The target is a DUF1905 domain-containing protein from Erythrobacteraceae, or possibly one domain of it: MQGEVVSVTGELLGWRNDAGMLATYLKITGEAAQDISAHELHARITSGKRRGFGSVKVEARIGESSWTTSVFPQDEGWFLPVKAAVRRAEALEEGTTTSAEITLL

The starting binder is a nanobody of 119 residues: QVQLVESGGGLVQPGGSLRLSCAASGSILRFLAVGWYRQAPGEQRESVASMTRLGEINYADSVKGRFTISRDNAKNTVALQMNSLKPEDTAVYYCHAVEPLDTGLEHYWGQGTQVTVSS

Folding the sequences together gives this model.
């Protein structure tokens, strides 16, 4: 279970706070989402506990950038926050289509 | 520095209701997720109810149908309406929020508010 890798390709979506600061994320749907959900269920059954917000800890990679974060549930799928430091390093903007490799931890 | 302040805890009889409120020192629209945890004596902290910025709401199985999480963006508060309270709901309840920062996700916790359900 630990070390399973799923791949996501999609549009970088976002929202802005009252100060105009941008937070971005990738939606995870389909088979990748099913794999994450199966991992979450197995971890919960094994540990007897649900992580906060129903999240799953991951290591994400986009281009040359890797970082540790969490994916969060949304409808029947998940979403991956993509921090501003990674956006700058990989020249990503809101609306850019990009690919991420997500290692389930 | 973000601060979260809980209120609304107290002593209530079984079957009663309480409404918890969590006031944020700034806009709650900055948070990716907000929610409530609880911890009873001798137990580990557990997630009770949560809401993401994108609108996903989650409840612990033990509280579904009895508790309702909501937020008021204008007042920058998150509320937990607790109905049909049971002795097993007795715990310290914590407000919890996650903010996406330039360097990663930042977690904030309130001080906790005691809820006691007893005859």

The site centres on the target's strands, which present Trp15, Tyr25, Phe72, Phe79 and Pro81. Around them lie loops carrying Asp18, Gly52, Phe53 and Lys83, and a helix carrying Arg88. All three of the nanobody's binding loops, CDR1, CDR2 and CDR3, reach this surface. Residues are numbered sequentially along each chain, not by an antibody scheme. All structures and binding effects described here are computed, not measured. Each trial alters the best design so far, called the parent, and is compared with it.

The first trial changes leucine 32 to histidine in CDR1, where the leucine packs against the target's Trp15, Phe72, Phe79 and Pro81. Predicted affinity decreases sharply, and no reliable bound arrangement emerges. A polar imidazole ring is probably a poor substitute for hydrocarbon among these nonpolar side chains.

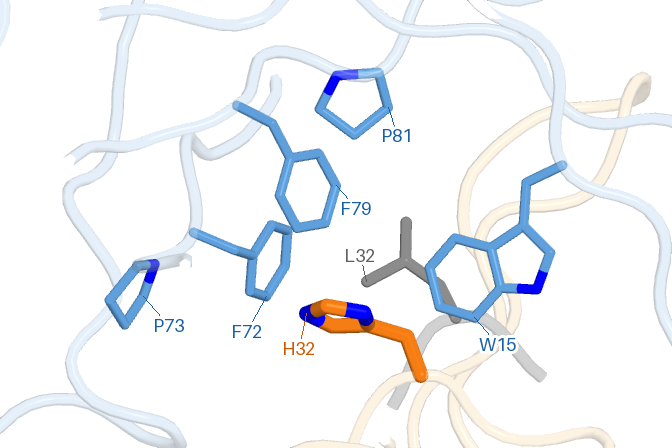
Leucine 32 to histidine near the target's Trp15, Phe72, Phe79 and Pro81, with the old side chain gray, the new one orange and target residues blue. Throughout, dashed lines are the polar contacts of just the one model drawn; the description keeps to bonds found in a majority of the models.

The next trial pairs alanine 33 to methionine with arginine 53 to tyrosine. The alanine, in CDR1, rests on the target's Phe53, and the arginine, in CDR2, lies against the target's Trp15. The variant is far less likely to bind, by the model, and cannot be placed with confidence. Methionine may crowd a space suited to a methyl group, but the tyrosine could also be responsible.

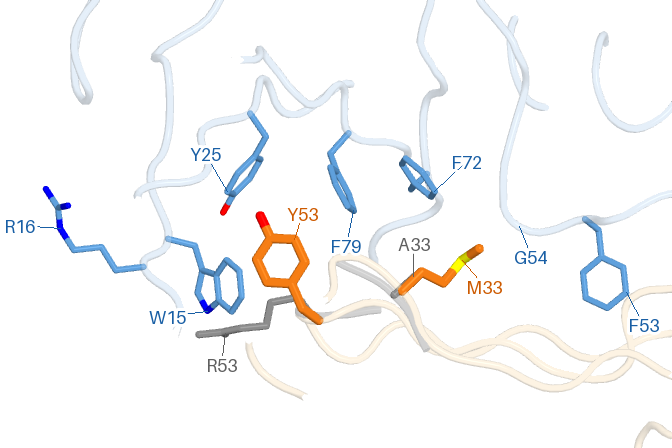
Alanine 33 to methionine and arginine 53 to tyrosine, with the target's Trp15, Tyr25, Phe53 and Phe72.

In CDR3, aspartate 102 to leucine replaces a side chain that forms a salt bridge with the target's Arg88. The change is predicted to weaken binding greatly, leaving the complex uncertain. Leucine is similar in size but cannot pair with a positive charge, which suggests that the salt bridge helps anchor this loop.

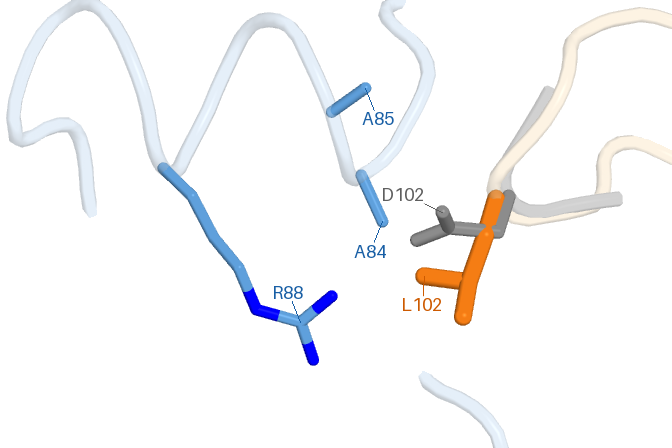
Aspartate 102 to leucine beside the target's Ala84, Ala85 and Arg88.

Also in CDR3, proline 100 to leucine alters a residue that packs on the target's Trp15 and Ala23. This is expected to enhance affinity, and the variant becomes the parent. Leu100 keeps Ala23 and trades Trp15 for the target's Pro81 and Lys83, while the binder's Val98 gains contact with the target's Phe72. The longer side chain and less constrained backbone probably let the loop settle more closely on the nonpolar surface.

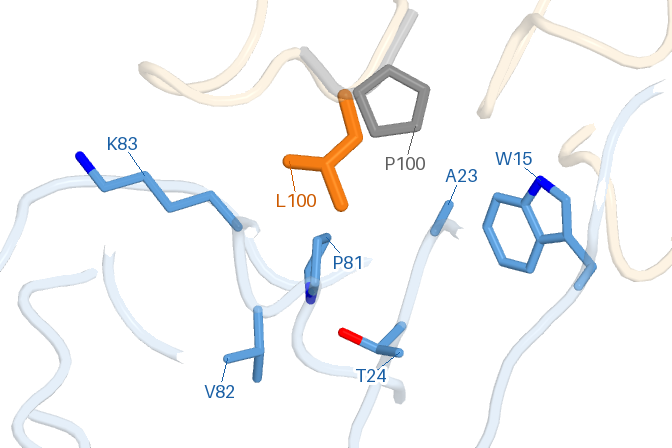
Proline 100 to leucine among the target's Trp15, Ala23, Pro81 and Lys83.

Leucine 54 to tyrosine is then combined with aspartate 102 to isoleucine. The leucine, in CDR2, touches the target's Trp15, Tyr25, Gln74 and Phe79, and the aspartate meets the target's Ala84, Ala85 and Arg88. The predicted effect is strongly negative, with no dependable model of the complex. Removing the charge at 102 again may be enough to explain this, so the tyrosine cannot be judged separately.

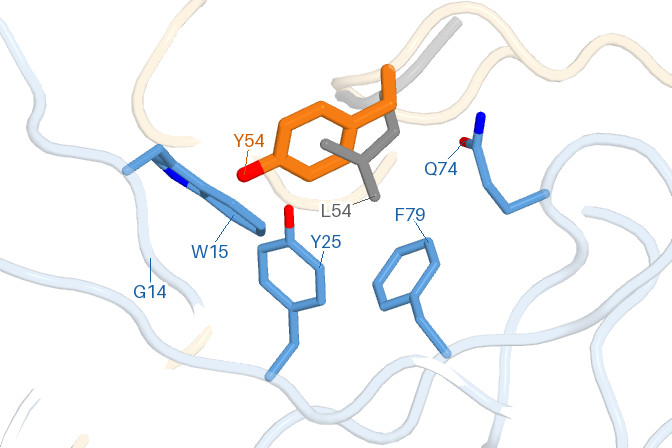
Leucine 54 to tyrosine, laid onto the parent's pose, near the target's Trp15, Tyr25, Gln74 and Phe79.

Another pair is threonine 52 to proline and leucine 100 to phenylalanine. The threonine, in CDR2, packs on the target's Phe72 and Phe79, and the leucine on its Ala23, Pro81 and Lys83. Predicted affinity falls steeply, and the binder's placement becomes uncertain. Proline could distort CDR2, or the rigid phenyl ring could fit poorly in CDR3.

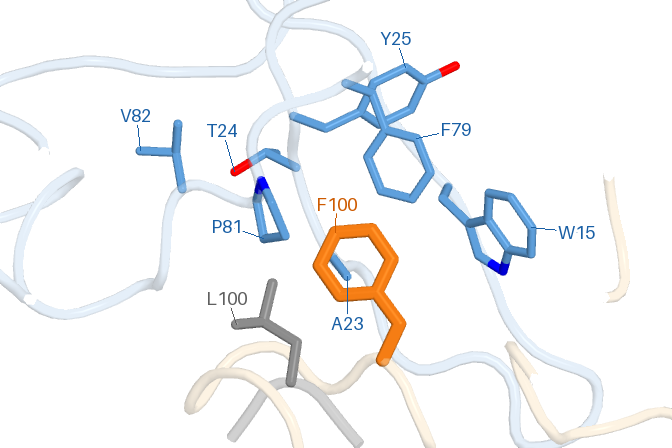
Leucine 100 to phenylalanine near the target's Trp15, Ala23, Phe79 and Pro81.

Threonine 103 to isoleucine affects a CDR3 residue whose backbone forms a hydrogen bond with the target's Lys83. The change is expected to reduce affinity. The backbone bond survives, so the contacts do not explain the result, although a larger hydrophobic group may gain nothing here to offset the lost hydroxyl.

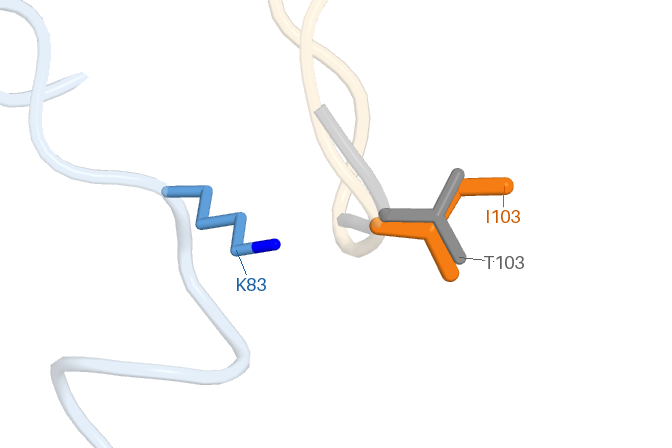
Threonine 103 to isoleucine beside the target's Lys83.

At the end of CDR1, glycine 35 to serine adds a side chain to a residue that only grazes the target's Phe53. The variant is less likely to bind, by the model, even though Ser35 now packs on that ring. An added contact need not be favorable, and this one may put a polar group into space the ring needs.

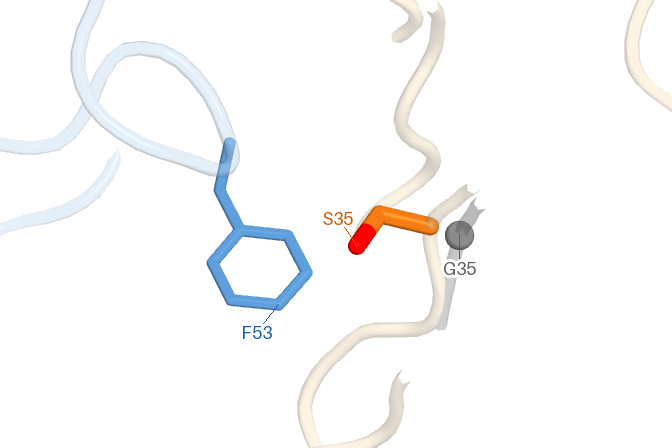
Glycine 35 to serine beside the target's Phe53.

The following trial joins valine 34 to isoleucine with arginine 53 to phenylalanine. The valine, in CDR1, scarcely reaches the target's Phe53, and the arginine lies on the target's Trp15. Predicted affinity increases, and both changes pass into the new parent. Ile34 remains at the fringe, while the binder's new Phe53 packs on the target's Trp15, Tyr25 and Phe79. The binder's framework Glu46 also gains a salt bridge with the target's Lys49.

Placing a ring among aromatic neighbours is a plausible source of the gain, though neither change is tested alone. The earlier variant with tyrosine here differed in its hydroxyl and in carrying Met33, among other changes, so it need not mean that rings are unwelcome.

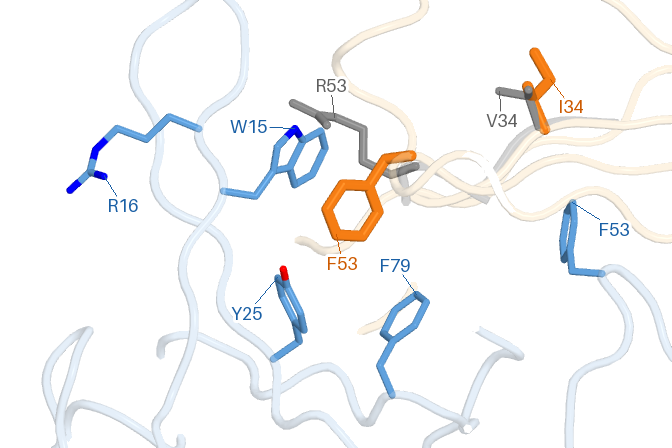
Valine 34 to isoleucine and arginine 53 to phenylalanine, with the target's Trp15, Tyr25, Phe53 and Phe79.

Back in CDR1, phenylalanine 31 to alanine accompanies leucine 32 to asparagine. The phenylalanine just brushes the target's Trp15, whereas the leucine packs on its Phe72, Phe79 and Pro81. Together they are predicted to weaken binding severely. Ala31 has no consistent contact, Asn32 only skims Trp15, and the hydrogen bond from the binder's Ser27 to the target's Asp18 disappears. A polar residue at 32 again seems unsuitable, though losing the ring at 31 may also unsettle the loop.

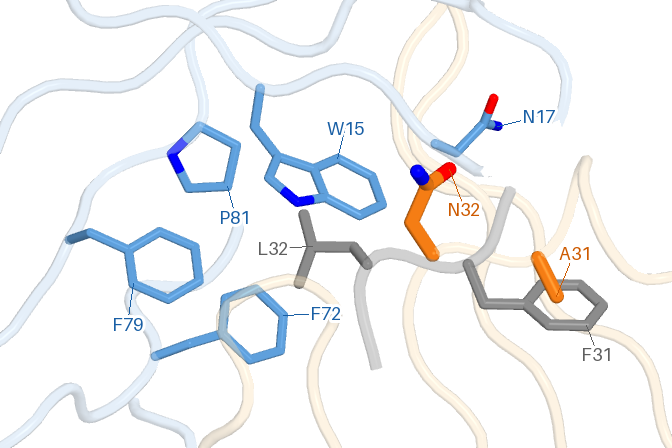
Phenylalanine 31 to alanine and leucine 32 to asparagine, with the target's Trp15, Phe72, Phe79 and Pro81.

Serine 50 to leucine is tried with leucine 100 to phenylalanine. The serine, in CDR2, sits against the target's Phe53, and the leucine against its Pro81 and Lys83. A large reduction in affinity is expected. Phe100 adds contacts with the target's Ala23 and Val82, but Leu50 meets the target's Gly54 and Pro73 instead of Phe53. The binder's Ala33 also loses that ring, and its Tyr37 loses the hydrogen bond to the target's Gly52 backbone. Bulk at 50 may displace this target loop, although the phenylalanine is not cleared of blame.

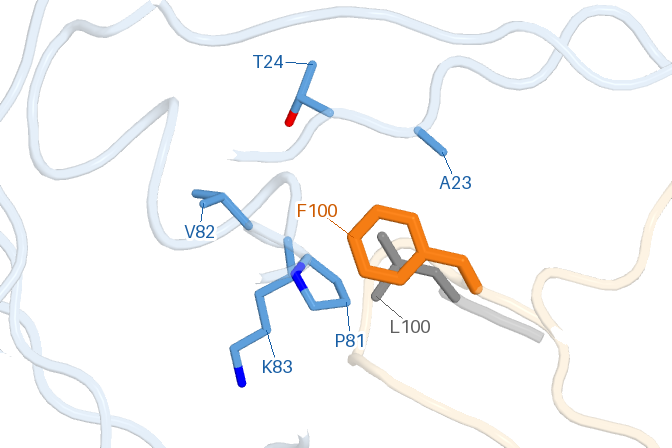
Leucine 100 to phenylalanine near the target's Ala23, Pro81, Val82 and Lys83.

Leucine 105 to glycine removes a CDR3 side chain that packs on the target's Phe72. The predicted effect is large and negative. Gly105 makes no lasting contact, the binder's Leu100 leaves the target's Pro81 and Lys83, and the binder's Ser27 loses its bond to Asp18. The leucine probably helps position the loop as well as covering Phe72.

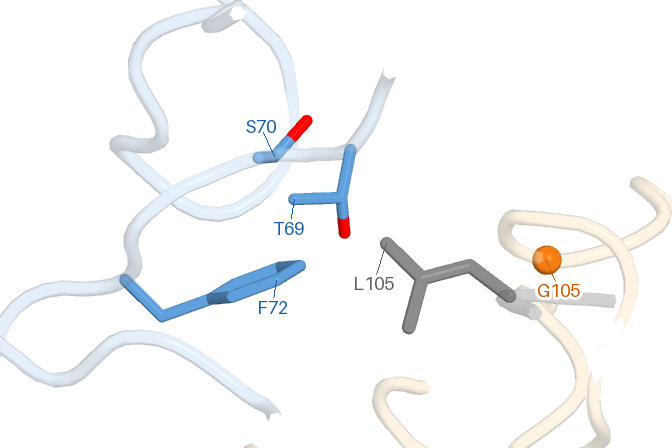
Leucine 105 to glycine near the target's Thr69, Ser70 and Phe72.

Aspartate 102 to glutamate is next paired with leucine 105 to alanine. The aspartate bonds backbone to backbone with the target's Ala85 and pairs with its Arg88, while the leucine covers its Phe72. By the model, binding becomes much less likely, and no convincing complex forms. Keeping the negative charge is not sufficient here: glutamate may be too long, or alanine too short to replace leucine.

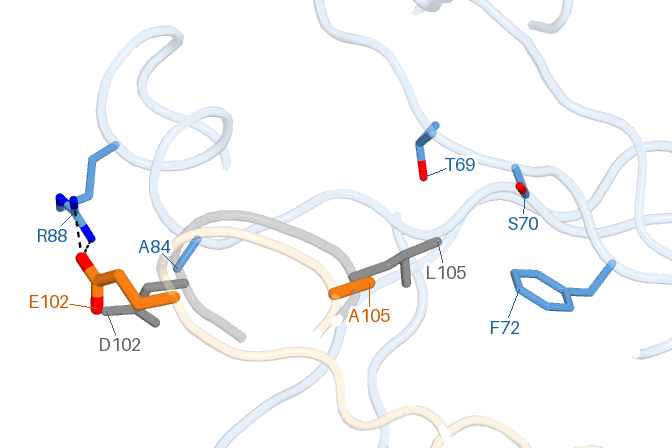
Aspartate 102 to glutamate and leucine 105 to alanine, with the target's Phe72, Ala84 and Arg88.

Leucine 105 to isoleucine changes the branching of the side chain that rests on the target's Phe72. Predicted affinity decreases substantially. Ile105 still touches the ring, and the binder's Glu46 stops packing on the target's Lys49, which hardly explains so large an effect. Branching next to the backbone may disturb the shape of CDR3.

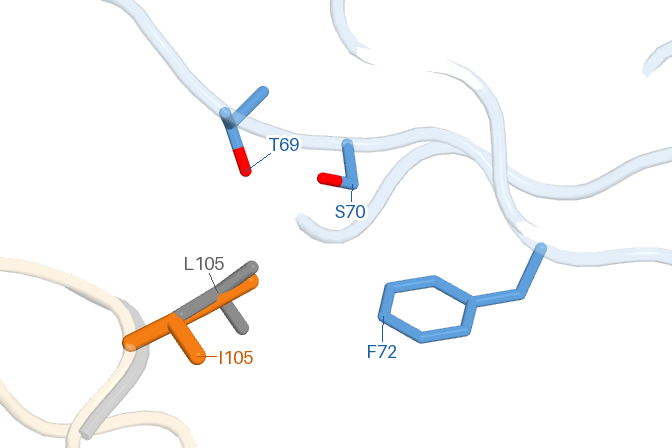
Leucine 105 to isoleucine near the target's Thr69, Ser70 and Phe72.

Leucine 29 to valine comes with leucine 100 to threonine. The first leucine, in CDR1, packs on the target's Asp18, and the second on its Pro81 and Lys83. The pair is predicted to weaken binding considerably. Val29 keeps its contact, but Thr100 retains only Lys83, and the binder's Val98 leaves the target's Phe72. The lost contacts point toward the shorter, more polar threonine, though this trial alone cannot separate the changes.

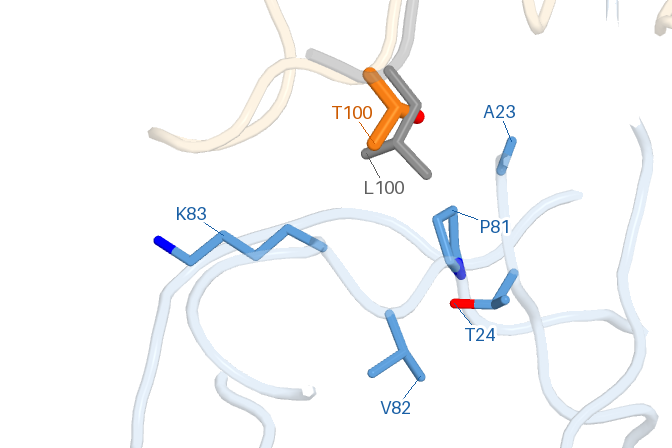
Leucine 100 to threonine near the target's Ala23, Pro81 and Lys83.

Leucine 32 to glutamine and leucine 105 to glutamine replace side chains that share the target's Phe72, with Leu32 also touching its Phe79 and Pro81. Affinity is expected to drop sharply, and the model finds no trustworthy placement. Amides probably give up favorable bonds to water without finding partners on this nonpolar patch.

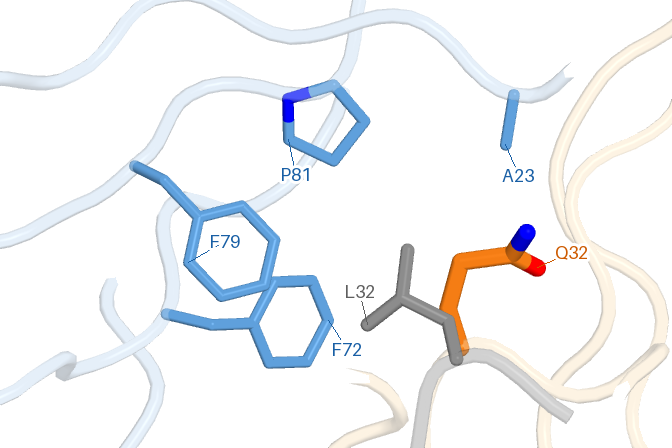
Leucine 32 to glutamine near the target's Phe72, Phe79 and Pro81.

Glycine 35 to serine returns, now in the parent carrying Ile34 and the binder's Phe53, where the glycine still only grazes the target's Phe53. This time the predicted effect is strongly negative. Ser35 holds no steady contact, the binder's Leu32 loses the target's Phe72 and Phe79, and its Ala33 shifts from the target's Phe53 to Phe72. Both serine trials fit a shortage of room, which here seems to be relieved by a shift of the interface.

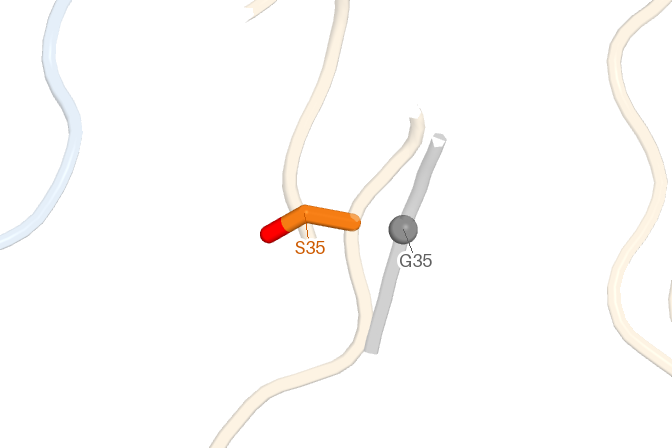
Glycine 35 to serine, with no target residue near enough to be drawn.

Leucine 100 to aspartate is combined with glycine 104 to lysine in CDR3. The leucine packs on the target's Pro81 and Lys83, and the glycine lies just within reach of Lys83. The variant is much less likely to bind, by the model. Asp100 touches Lys83 without forming a salt bridge and loses Pro81, while Lys104 stays marginal. The binder's Leu32 also loses the target's Phe79. A carboxylate may suit this nonpolar spot poorly, and the new lysine may be repelled by Lys83 or strain the loop.

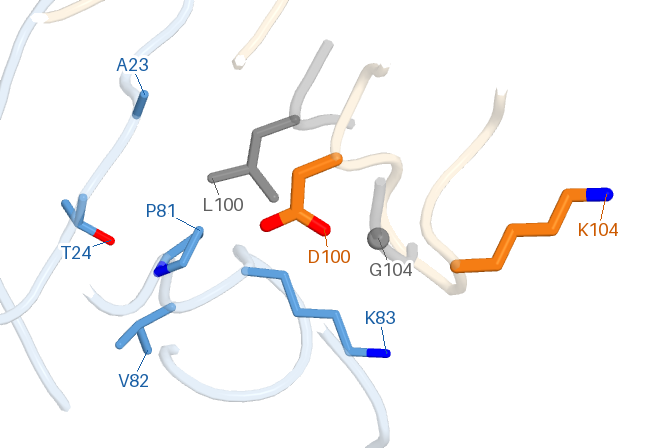
Leucine 100 to aspartate and glycine 104 to lysine, with the target's Ala23, Pro81 and Lys83.

Leucine 29 to valine, on its own, shortens the side chain that packs on the target's Asp18. Predicted affinity is essentially unchanged, and the parent is kept. Val29 only brushes the target's Trp15 and Asp18, so close packing here appears dispensable. This also implicates Thr100 in the earlier loss, when the two changes came together.

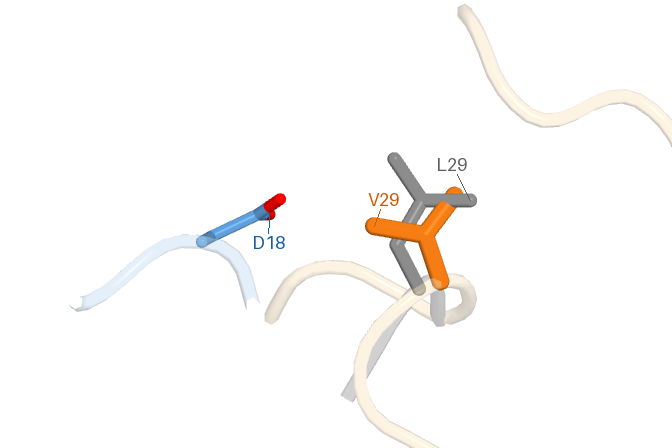
Leucine 29 to valine beside the target's Asp18.

The best design carries valine 34 to isoleucine, arginine 53 to phenylalanine and proline 100 to leucine. Its interface is modelled with confidence, and it is predicted to bind far more strongly than the starting nanobody: QVQLVESGGGLVQPGGSLRLSCAASGSILRFLAIGWYRQAPGEQRESVASMTFLGEINYADSVKGRFTISRDNAKNTVALQMNSLKPEDTAVYYCHAVELLDTGLEHYWGQGTQVTVSS

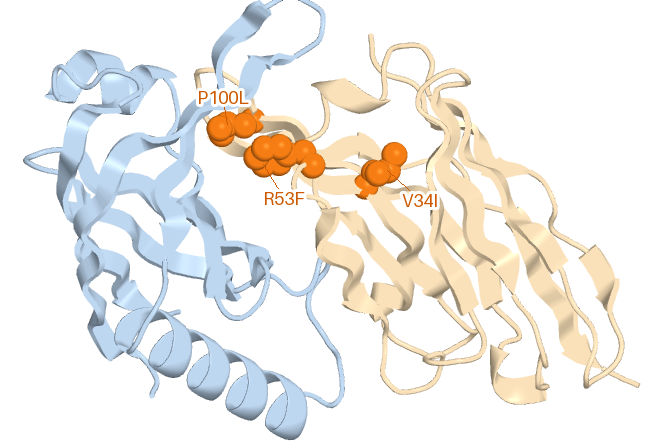
The final complex, with the target pale blue, the binder pale orange and the side chains that differ from the start as orange spheres.

For this target, the predictions favor well-fitted hydrophobic side chains over the central patch. The binder's Leu32 covers the target's Phe72, Phe79 and Pro81, its Leu105 rests on Phe72, and its Leu100 reaches Pro81 and Lys83. Phenylalanine at binder position 53, introduced together with Ile34, meets the target's Trp15, Tyr25 and Phe79, with the binder's Leu54 alongside. Polar replacements at 32 and 100 accompany large predicted losses, and at 105 even isoleucine is disfavored.

Around the target's Phe53, the predictions favor keeping binder residues small: glycine at 35 and, on evidence from paired changes, alanine at 33 and serine at 50. At the edge, they favor aspartate at binder position 102, facing the target's Arg88, and threonine at 103, while position 29 accepts either leucine or valine. The changes to avoid are those that put polar groups on the hydrophobic patch, crowd the target's Phe53 or remove the charge that pairs with Arg88.